# Substitutions in a nanobody against a DUF6998 domain

The target was a DUF6998 domain-containing protein from Alphaproteobacteria.

Target sequence: MSDDNAFRVRQILAEVRRLAVEYKALTGKPLGVTGEVAEHLAAEILGLDLADARSPGFDAIRTRDGRRERIQIKGRVIPRRNGASQRVGTIKRDAECDAVVLVLMDPDTFDALEIWEADMDAVRQRLAQPGSKARARGSLGVSEFRALAERIYP

Starting nanobody, numbered sequentially along the chain: QVQLVESGGGLVQAGGSLRLSCAASGYTFKILSMGWFRQAPGKEREGVAAMFWYSGRTLYADSVKGRFTISRDKGKNTVYLQMDSLKPEDTATYYCAAKVIRSDGTVSIHWGQGTQVTVSS

Co-folded model of the target and the binder:
């Protein structure tokens, strides 16, 4: 992506974030851009290369110590009310990726507040634990994800 | 069952150095993070340094930042703590801890037995 295009995409996403807040205020439902915003926030903050939209199973590439890592990115808005449970969106456990990144965003601004990363093998092992239909479907609670992950931002 | 064995403690003069090591062994498991805690007599256990296992990212208590360095050998499931410029205030029992995930998906924290570090003035 050229530098001019990258700058324009950041401008576009800033507008989208403002419009998404307004849309939710008017309709009571999210606009459905949380995933796209989360991917761009993670890429900008962590220095990731976003994958082609057609890439199966991962959203970004990170080059570290000469190794290319495939990253699945999930985004959630943090609820303001204490005690409300949140779930990470469905994780593609069979995808060829190395890690899962969770971007937790401010409900009013969509700014990244926390970014967490978990090794994909650990995620697969947690999802395989019996006793939860949600885990069988590829879903973890945010607290569940944090327990096996590290906070890498701020 | 996961077992953690610390080594490298001892008596050292202020300004000196020690290197602690901690090896994890046992049933099939994957390390999520490893770290070092310390406890002086009459005080609560406090975190000293931690390492996230696959990324290599580190965290340090403010009191040791710049003096202590955590490192690892992934092939040996071993974490190290290089302690430089030691002060009498660093005197404590140092404990290794590991957060692991087992093959059945259970996440648990395991502790070593501790190794004594004494820094004399």
């Amino acid at each position: 992506m050229s530098d001019d295009n990258a700058f324009r995409v950041r401008q576009i996403l800033a507008e989208v974030r403002r419009l998404a807040v307004e849309y939710k205020a008017l309709t009571g439902k999210p606009l459905g851009v949380t995933g796209e915003v989360a991917e761009h926030l993670a890429a900008e903050i962590l220095g990731l290369d976003l994958a082609d939209a057609r890439s199966p199973g991962f959203d970004a590439i990170r080059t570290r110590d000469g190794r290319r890592e495939r990253i699945q990115i999930k985004g959630r808005v943090i609820p303001r009310r204490n005690g409300a449970s949140q779930r990470v969106g469905t994780i593609k456990r069979d995808a060829e990726c190395d890690a899962v990144v969770l971007v937790l965003m401010d409900p009013d601004t969509f700014d990244a507040l926390e970014i967490w990363e978990a090794d994909m093998d650990a995620v697969r092992q947690r999802l395989a634990q019996p006793g939860s239909k949600a885990r069988a479907r590829g879903s973890l609670g945010v607290s569940e994800f944090r327990a096996l992950a590290e906070r890498i931002y701020p | 069952q996961v077992q953690l064995v610390e080594s490298g403690g001892g008596l050292v003069q202020a300004g000196g150095s020690l290197r602690l090591s901690c090896a994890a062994s046992g049933y099939t498991f994957k390390i999520l993070s490893m770290g070092w805690f310390r406890q002086a007599p009459g005080k609560e256990r406090e975190g000293v340094a931690a390492m996230f296992w696959y990324s290599g990212r580190t965290l340090y208590a403010d009191s040791v930042k710049g003096r202590f360095t955590i490192s690892r050998d992934k092939g040996k499931n071993t974490v190290y703590l290089q302690m430089d410029s030691l002060k009498p205030e660093d005197t404590a029992t140092y404990y290794c801890a590991a957060k692991v995930i087992r093959s059945d998906g259970t996440v648990s924290i395991h502790w070593g037995q501790g190794t004594q570090v004494t820094v004399s003035s």

All structures and outcomes here were computed predictions of the interface, not measurements.

## Trial 1

S103->T/D104->L/G105->D altered the binder's CDR3. S103 had no stable contact, D104 grazed target Q129, and the G105 backbone hydrogen-bonded to target R126. The predicted effect was unfavorable. No reliable pose emerged, perhaps because a side chain at 105 disturbed the loop, though any of the three could have contributed.

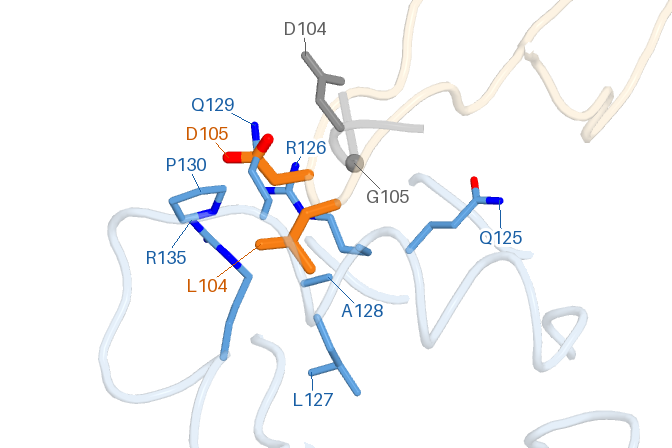
G105->D and D104->L superimposed near target R126 and Q129, with old side chains gray, new ones orange and target residues blue. In every panel, a dashed line is a polar contact in that particular model; a bond that most other predictions lack is treated as absent in the text.

## Trial 2

Next came F52->N/R102->S. In CDR2, F52 rested against target E150, while R102 in CDR3 only brushed target Q125. The pair was predicted to hurt binding. The complex could not be modelled confidently, possibly because small, polar asparagine lost the ring's nonpolar packing.

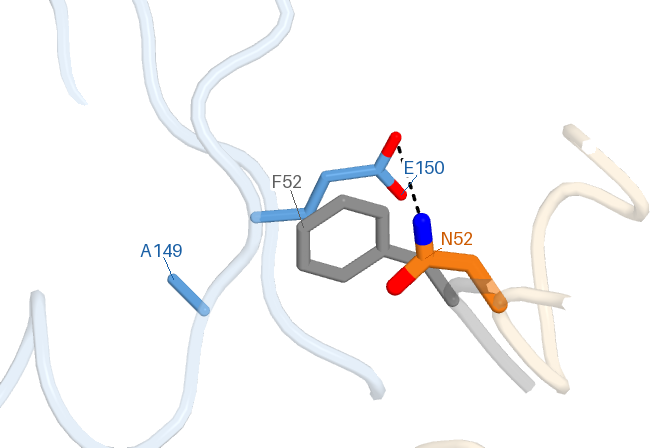
F52->N beside target A149 and E150.

## Trial 3

F52->L/R57->T/R102->S revisited those positions and added CDR2's R57, which hydrogen-bonded to the backbone of target R151 and lay against I152. The prediction was a far better binder, which became the parent sequence.

L52 packed against target E117 and E150, and T57 hydrogen-bonded to R62, R64 and E117. Binder S33 gained a hydrogen bond to target E150, although CDR3 lost contacts with A122 and R126. Leucine probably preserved nonpolar packing, while a short hydroxyl side chain plausibly suited the target's arginines better than another positive charge. R102->S appeared here too, so it was unlikely to explain trial 2 alone.

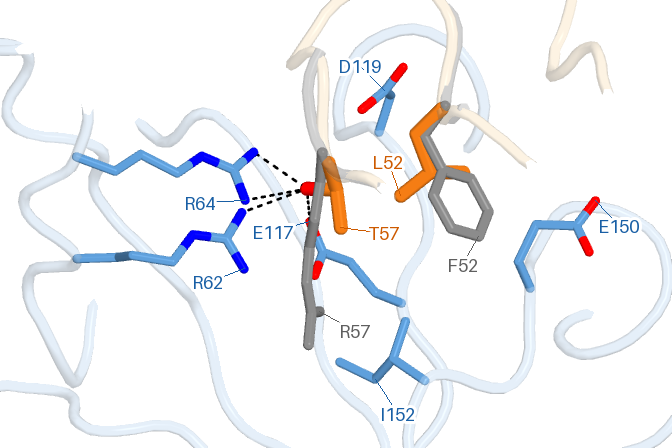
R57->T and F52->L superimposed among target R62, R64, E117 and E150.

## Trial 4

S33->N/L59->H replaced the CDR1 serine bonded to target E150 and the CDR2 leucine resting on target I152. The modelled effect was strongly unfavorable, with no dependable pose. Asparagine may have crowded a short hydrogen bond, or histidine may have spoiled a hydrophobic pairing.

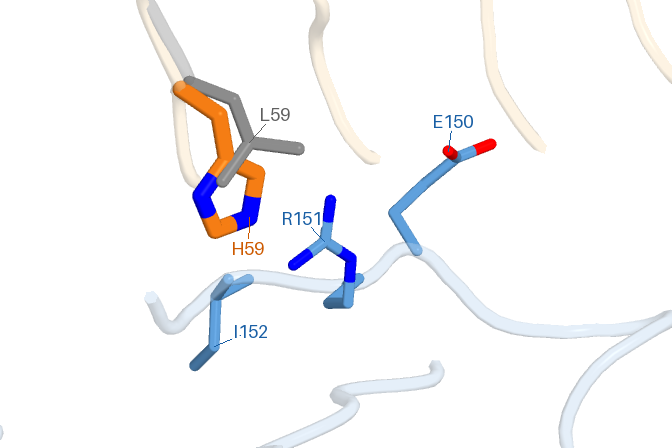
L59->H superimposed near target E150, R151 and I152.

## Trial 5

In L52->N/I101->K, the outgoing leucine packed against target E117 and E150, and CDR3's isoleucine against target Q125. Predicted binding suffered badly, and the pose became uncertain. This second setback involving N52 suggested a need for nonpolar bulk there, although lysine near target R126 could also have been repelled.

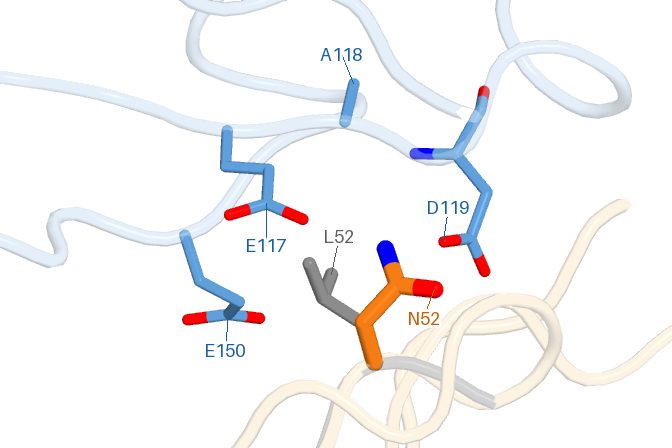
L52->N superimposed near target E117, D119 and E150.

## Trial 6

L52->P/D104->N changed the same leucine, along with the aspartate that skimmed target Q129. The result was a far worse predicted binder, lacking a trustworthy pose. Proline has no backbone NH and little reach, so it may have distorted CDR2 or left a gap.

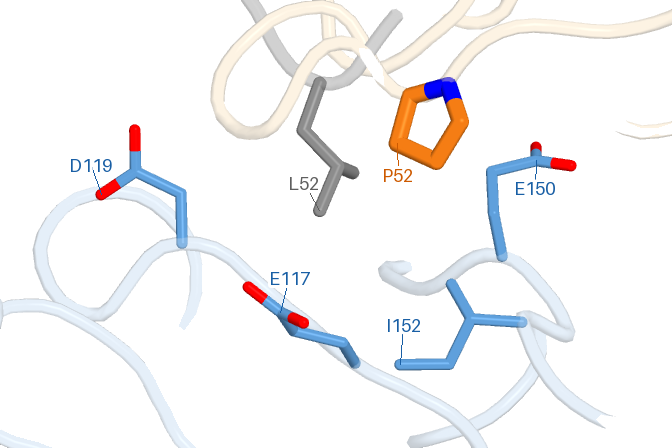
L52->P near target E117 and E150.

## Trial 7

G56->R/T57->R/L59->N lay entirely in CDR2. G56 grazed target R64, T57 bonded to R62, R64 and E117, and L59 covered I152. The computed effect was strongly unfavorable, and no convincing pose remained. The starting design had accommodated R57, but two arginines facing the target's own may have been too repulsive, and the leucine was lost as well.

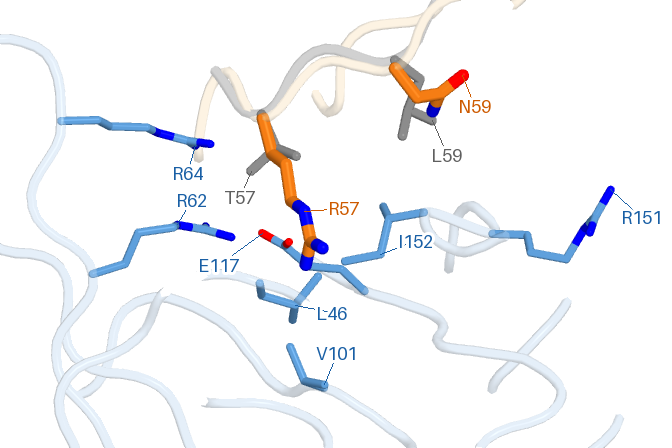
T57->R and L59->N superimposed near target R62, R64, E117 and I152.

## Trial 8

K30->R/S33->D changed two CDR1 residues: K30, which brushed target Q125, and S33, the partner of target E150. Together they were predicted to hurt binding greatly, leaving the pose unresolved. Repulsion between aspartate and E150 seemed a likelier cause than the conservative change at 30.

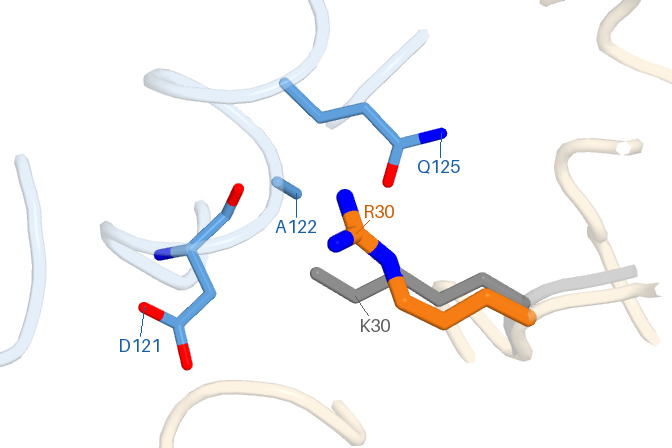
K30->R superimposed near target D121, A122 and Q125.

## Trial 9

S55->R/K99->Y replaced two well-connected residues. CDR2's S55 hydrogen-bonded to target R64 and D119. CDR3's K99 formed a salt bridge with target E150 and bonded to the backbone of A147 and A149. The prediction was a much poorer binder, with no credible pose. Tyrosine could not supply the salt bridge, and arginine may have been too long or too positive beside R64.

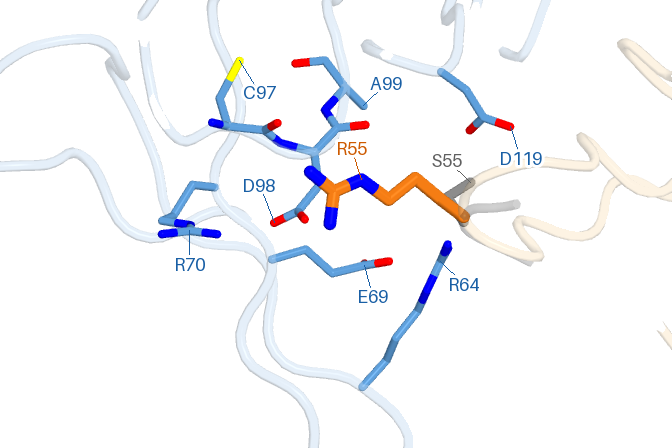
S55->R superimposed near target R64, E69 and D119.

## Trial 10

Before Y54->W/S102->A/G105->E, CDR2's Y54 packed against target D119 and bonded to it through the backbone. S102 lightly touched target Q125, and G105 skimmed R126 and Q129. The predicted effect was strongly unfavorable.

W54 kept both contacts and E105 packed against target Q129, but A102 had no stable contact and binder I101 lost its packing on target Q125. CDR3 may have shifted, though these small differences did not explain so large a drop.

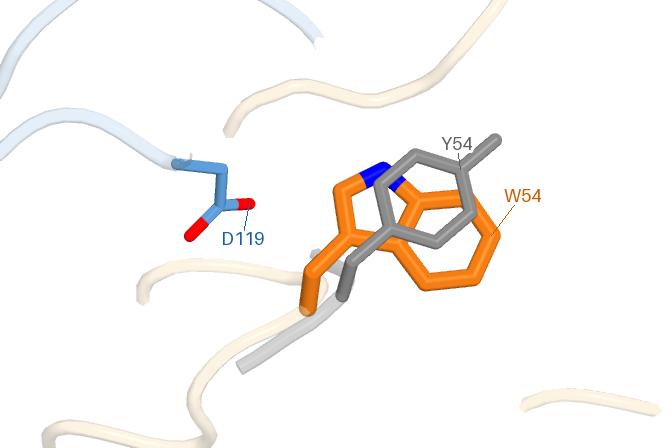
Y54->W beside target D119.

## Trial 11

G56->N/G105->D replaced two glycines, one grazing target R64 and the other R126 and Q129. This was predicted to weaken binding sharply, and the nanobody could not be placed reliably. Every variant replacing either glycine had fared worse, hinting that the loops needed their small size or flexibility, though neither was changed alone.

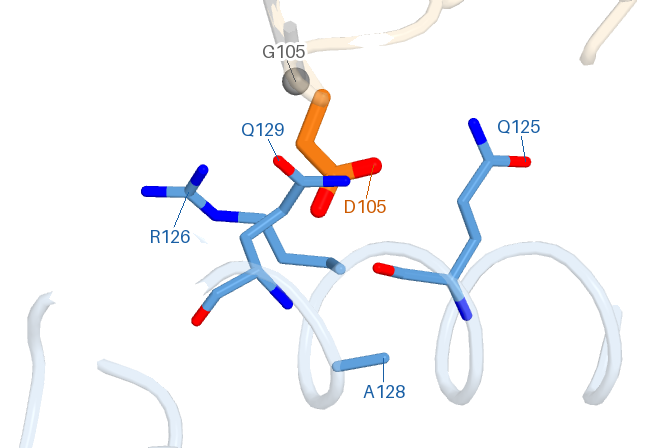
G105->D superimposed near target R126 and Q129.

## Trial 12

L32->V/I101->H involved CDR1's L32, which packed against target A122 and L148, and I101, which rested on Q125. Predicted binding was about unchanged, so the parent sequence stayed.

V32 kept only the L148 contact, while H101 packed against Q125 and added a hydrogen bond to it. Binder A50 and Y54 gained packing, but S55 and T57 lost bonds to the target's arginines. Gains and losses apparently balanced.

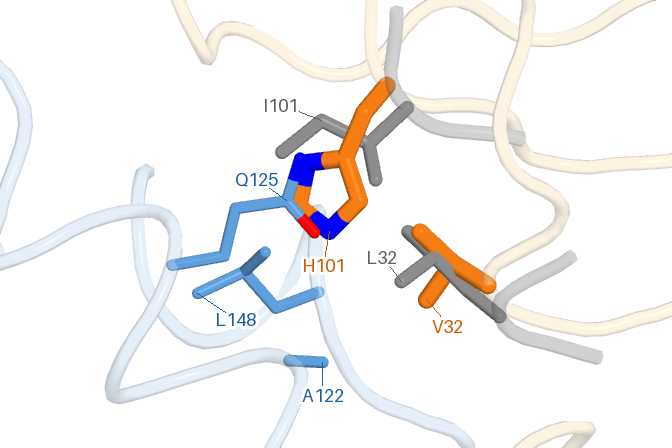
L32->V and I101->H near target A122, Q125 and L148.

## Trial 13

L52->I/S55->N changed the leucine against target E117 and E150 and the serine bonded to R64 and D119. The modelled effect was favorable, and this became the parent sequence.

I52 retained the packing, and N55 hydrogen-bonded to target E69 and E117, its amide plausibly reaching acids that serine had not. Elsewhere, Y54 bonded to target E117, S102 bonded to Q125, and K30 formed a salt bridge with D121. T57 lost its bonds to R62 and E117, and Y54 its backbone bond to D119. Neither substitution could be credited alone.

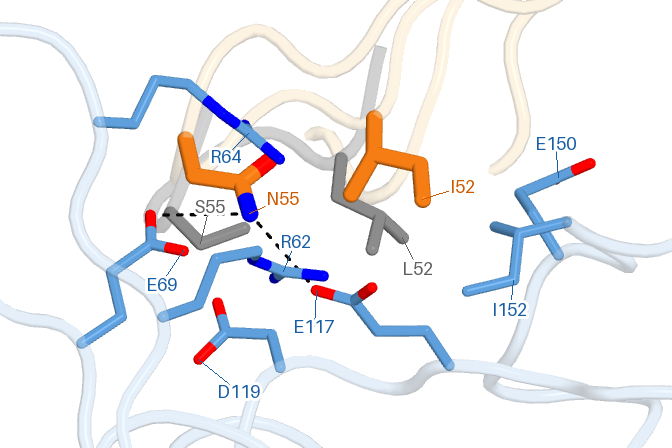
S55->N and L52->I near target E69, E117 and E150.

## Trial 14

Y54->M/T57->K removed a tyrosine that packed against target D98 and D119 and bonded to E117, plus the threonine bonded to target R64. The pair was predicted to damage binding severely, and no clear pose emerged. Methionine lacked the ring and hydroxyl, while lysine probably brought an unwelcome charge toward R64.

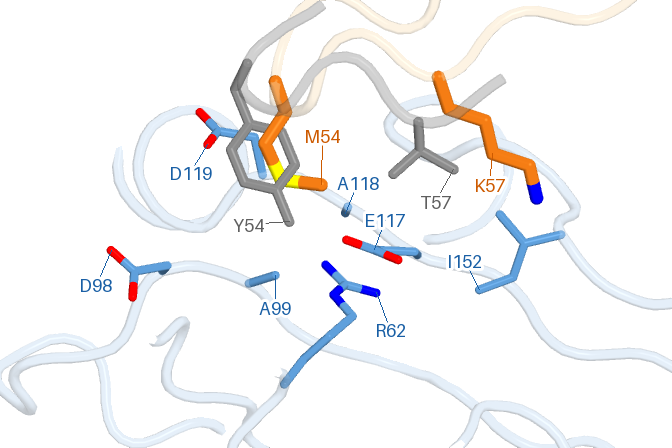
Y54->M and T57->K near target R62, D98, E117 and D119.

## Trial 15

T106->P/V107->A changed CDR3, where T106 had no stable contact and V107 lay against target L148. This gave a better predicted binder, and both substitutions were kept.

P106 grazed target R126 and Q129, and A107 packed against both A147 and L148. Binder K30, K99 and I101 gained packing on target A122, E150 and R126, respectively. Losses included K30's salt bridge to D121 and K99's bond to A147. Proline may have stiffened the loop while alanine let it settle closer.

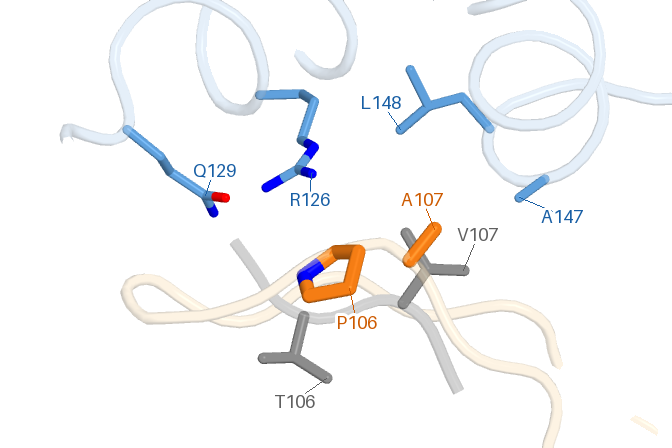
V107->A and T106->P near target R126, Q129, A147 and L148.

## What the predictions favor

The best design carried F52->I/S55->N/R57->T/R102->S/T106->P/V107->A. It had a confidently modelled interface and was predicted to bind far better than the start.

Final sequence: QVQLVESGGGLVQAGGSLRLSCAASGYTFKILSMGWFRQAPGKEREGVAAMIWYNGTTLYADSVKGRFTISRDKGKNTVYLQMDSLKPEDTATYYCAAKVISSDGPASIHWGQGTQVTVSS

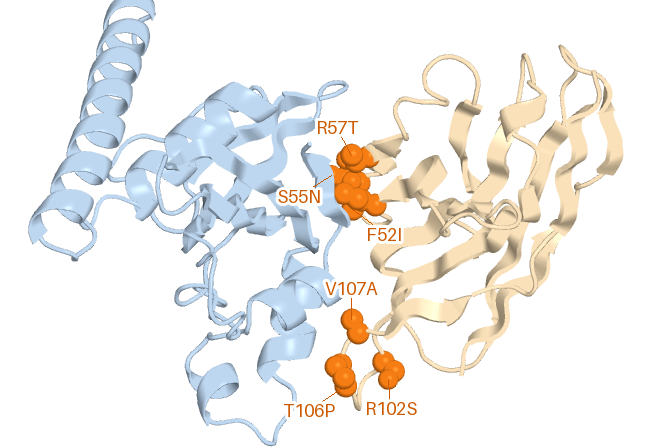
The whole final complex, with the target pale blue, the binder pale orange and side chains that differ from the start shown as orange spheres.

Substitutions always came in groups, so these preferences were inferences. On the target's charged strands, the predictions favored leucine or isoleucine at binder position 52 against E117 and E150, with S33 and K99 as polar partners for E150. They also favored neutral hydrogen-bonding side chains in CDR2: Y54 toward target E117, N55 toward E69 and E117, and T57 toward R64. Binder L59 supplied a hydrophobic partner for target I152.

On the target's helices, modest nonpolar residues at binder 32 and 107 suited L148, and isoleucine or histidine at 101 suited Q125. The CDR3 backbone at 102 and 105 bonded to target Q125 and Q129, with P106 possibly steadying it.

The predictions argued against asparagine or proline at binder 52, positive charge at 55 to 57, asparagine or aspartate at 33, polar residues at 59, and giving up K99, G56 or G105.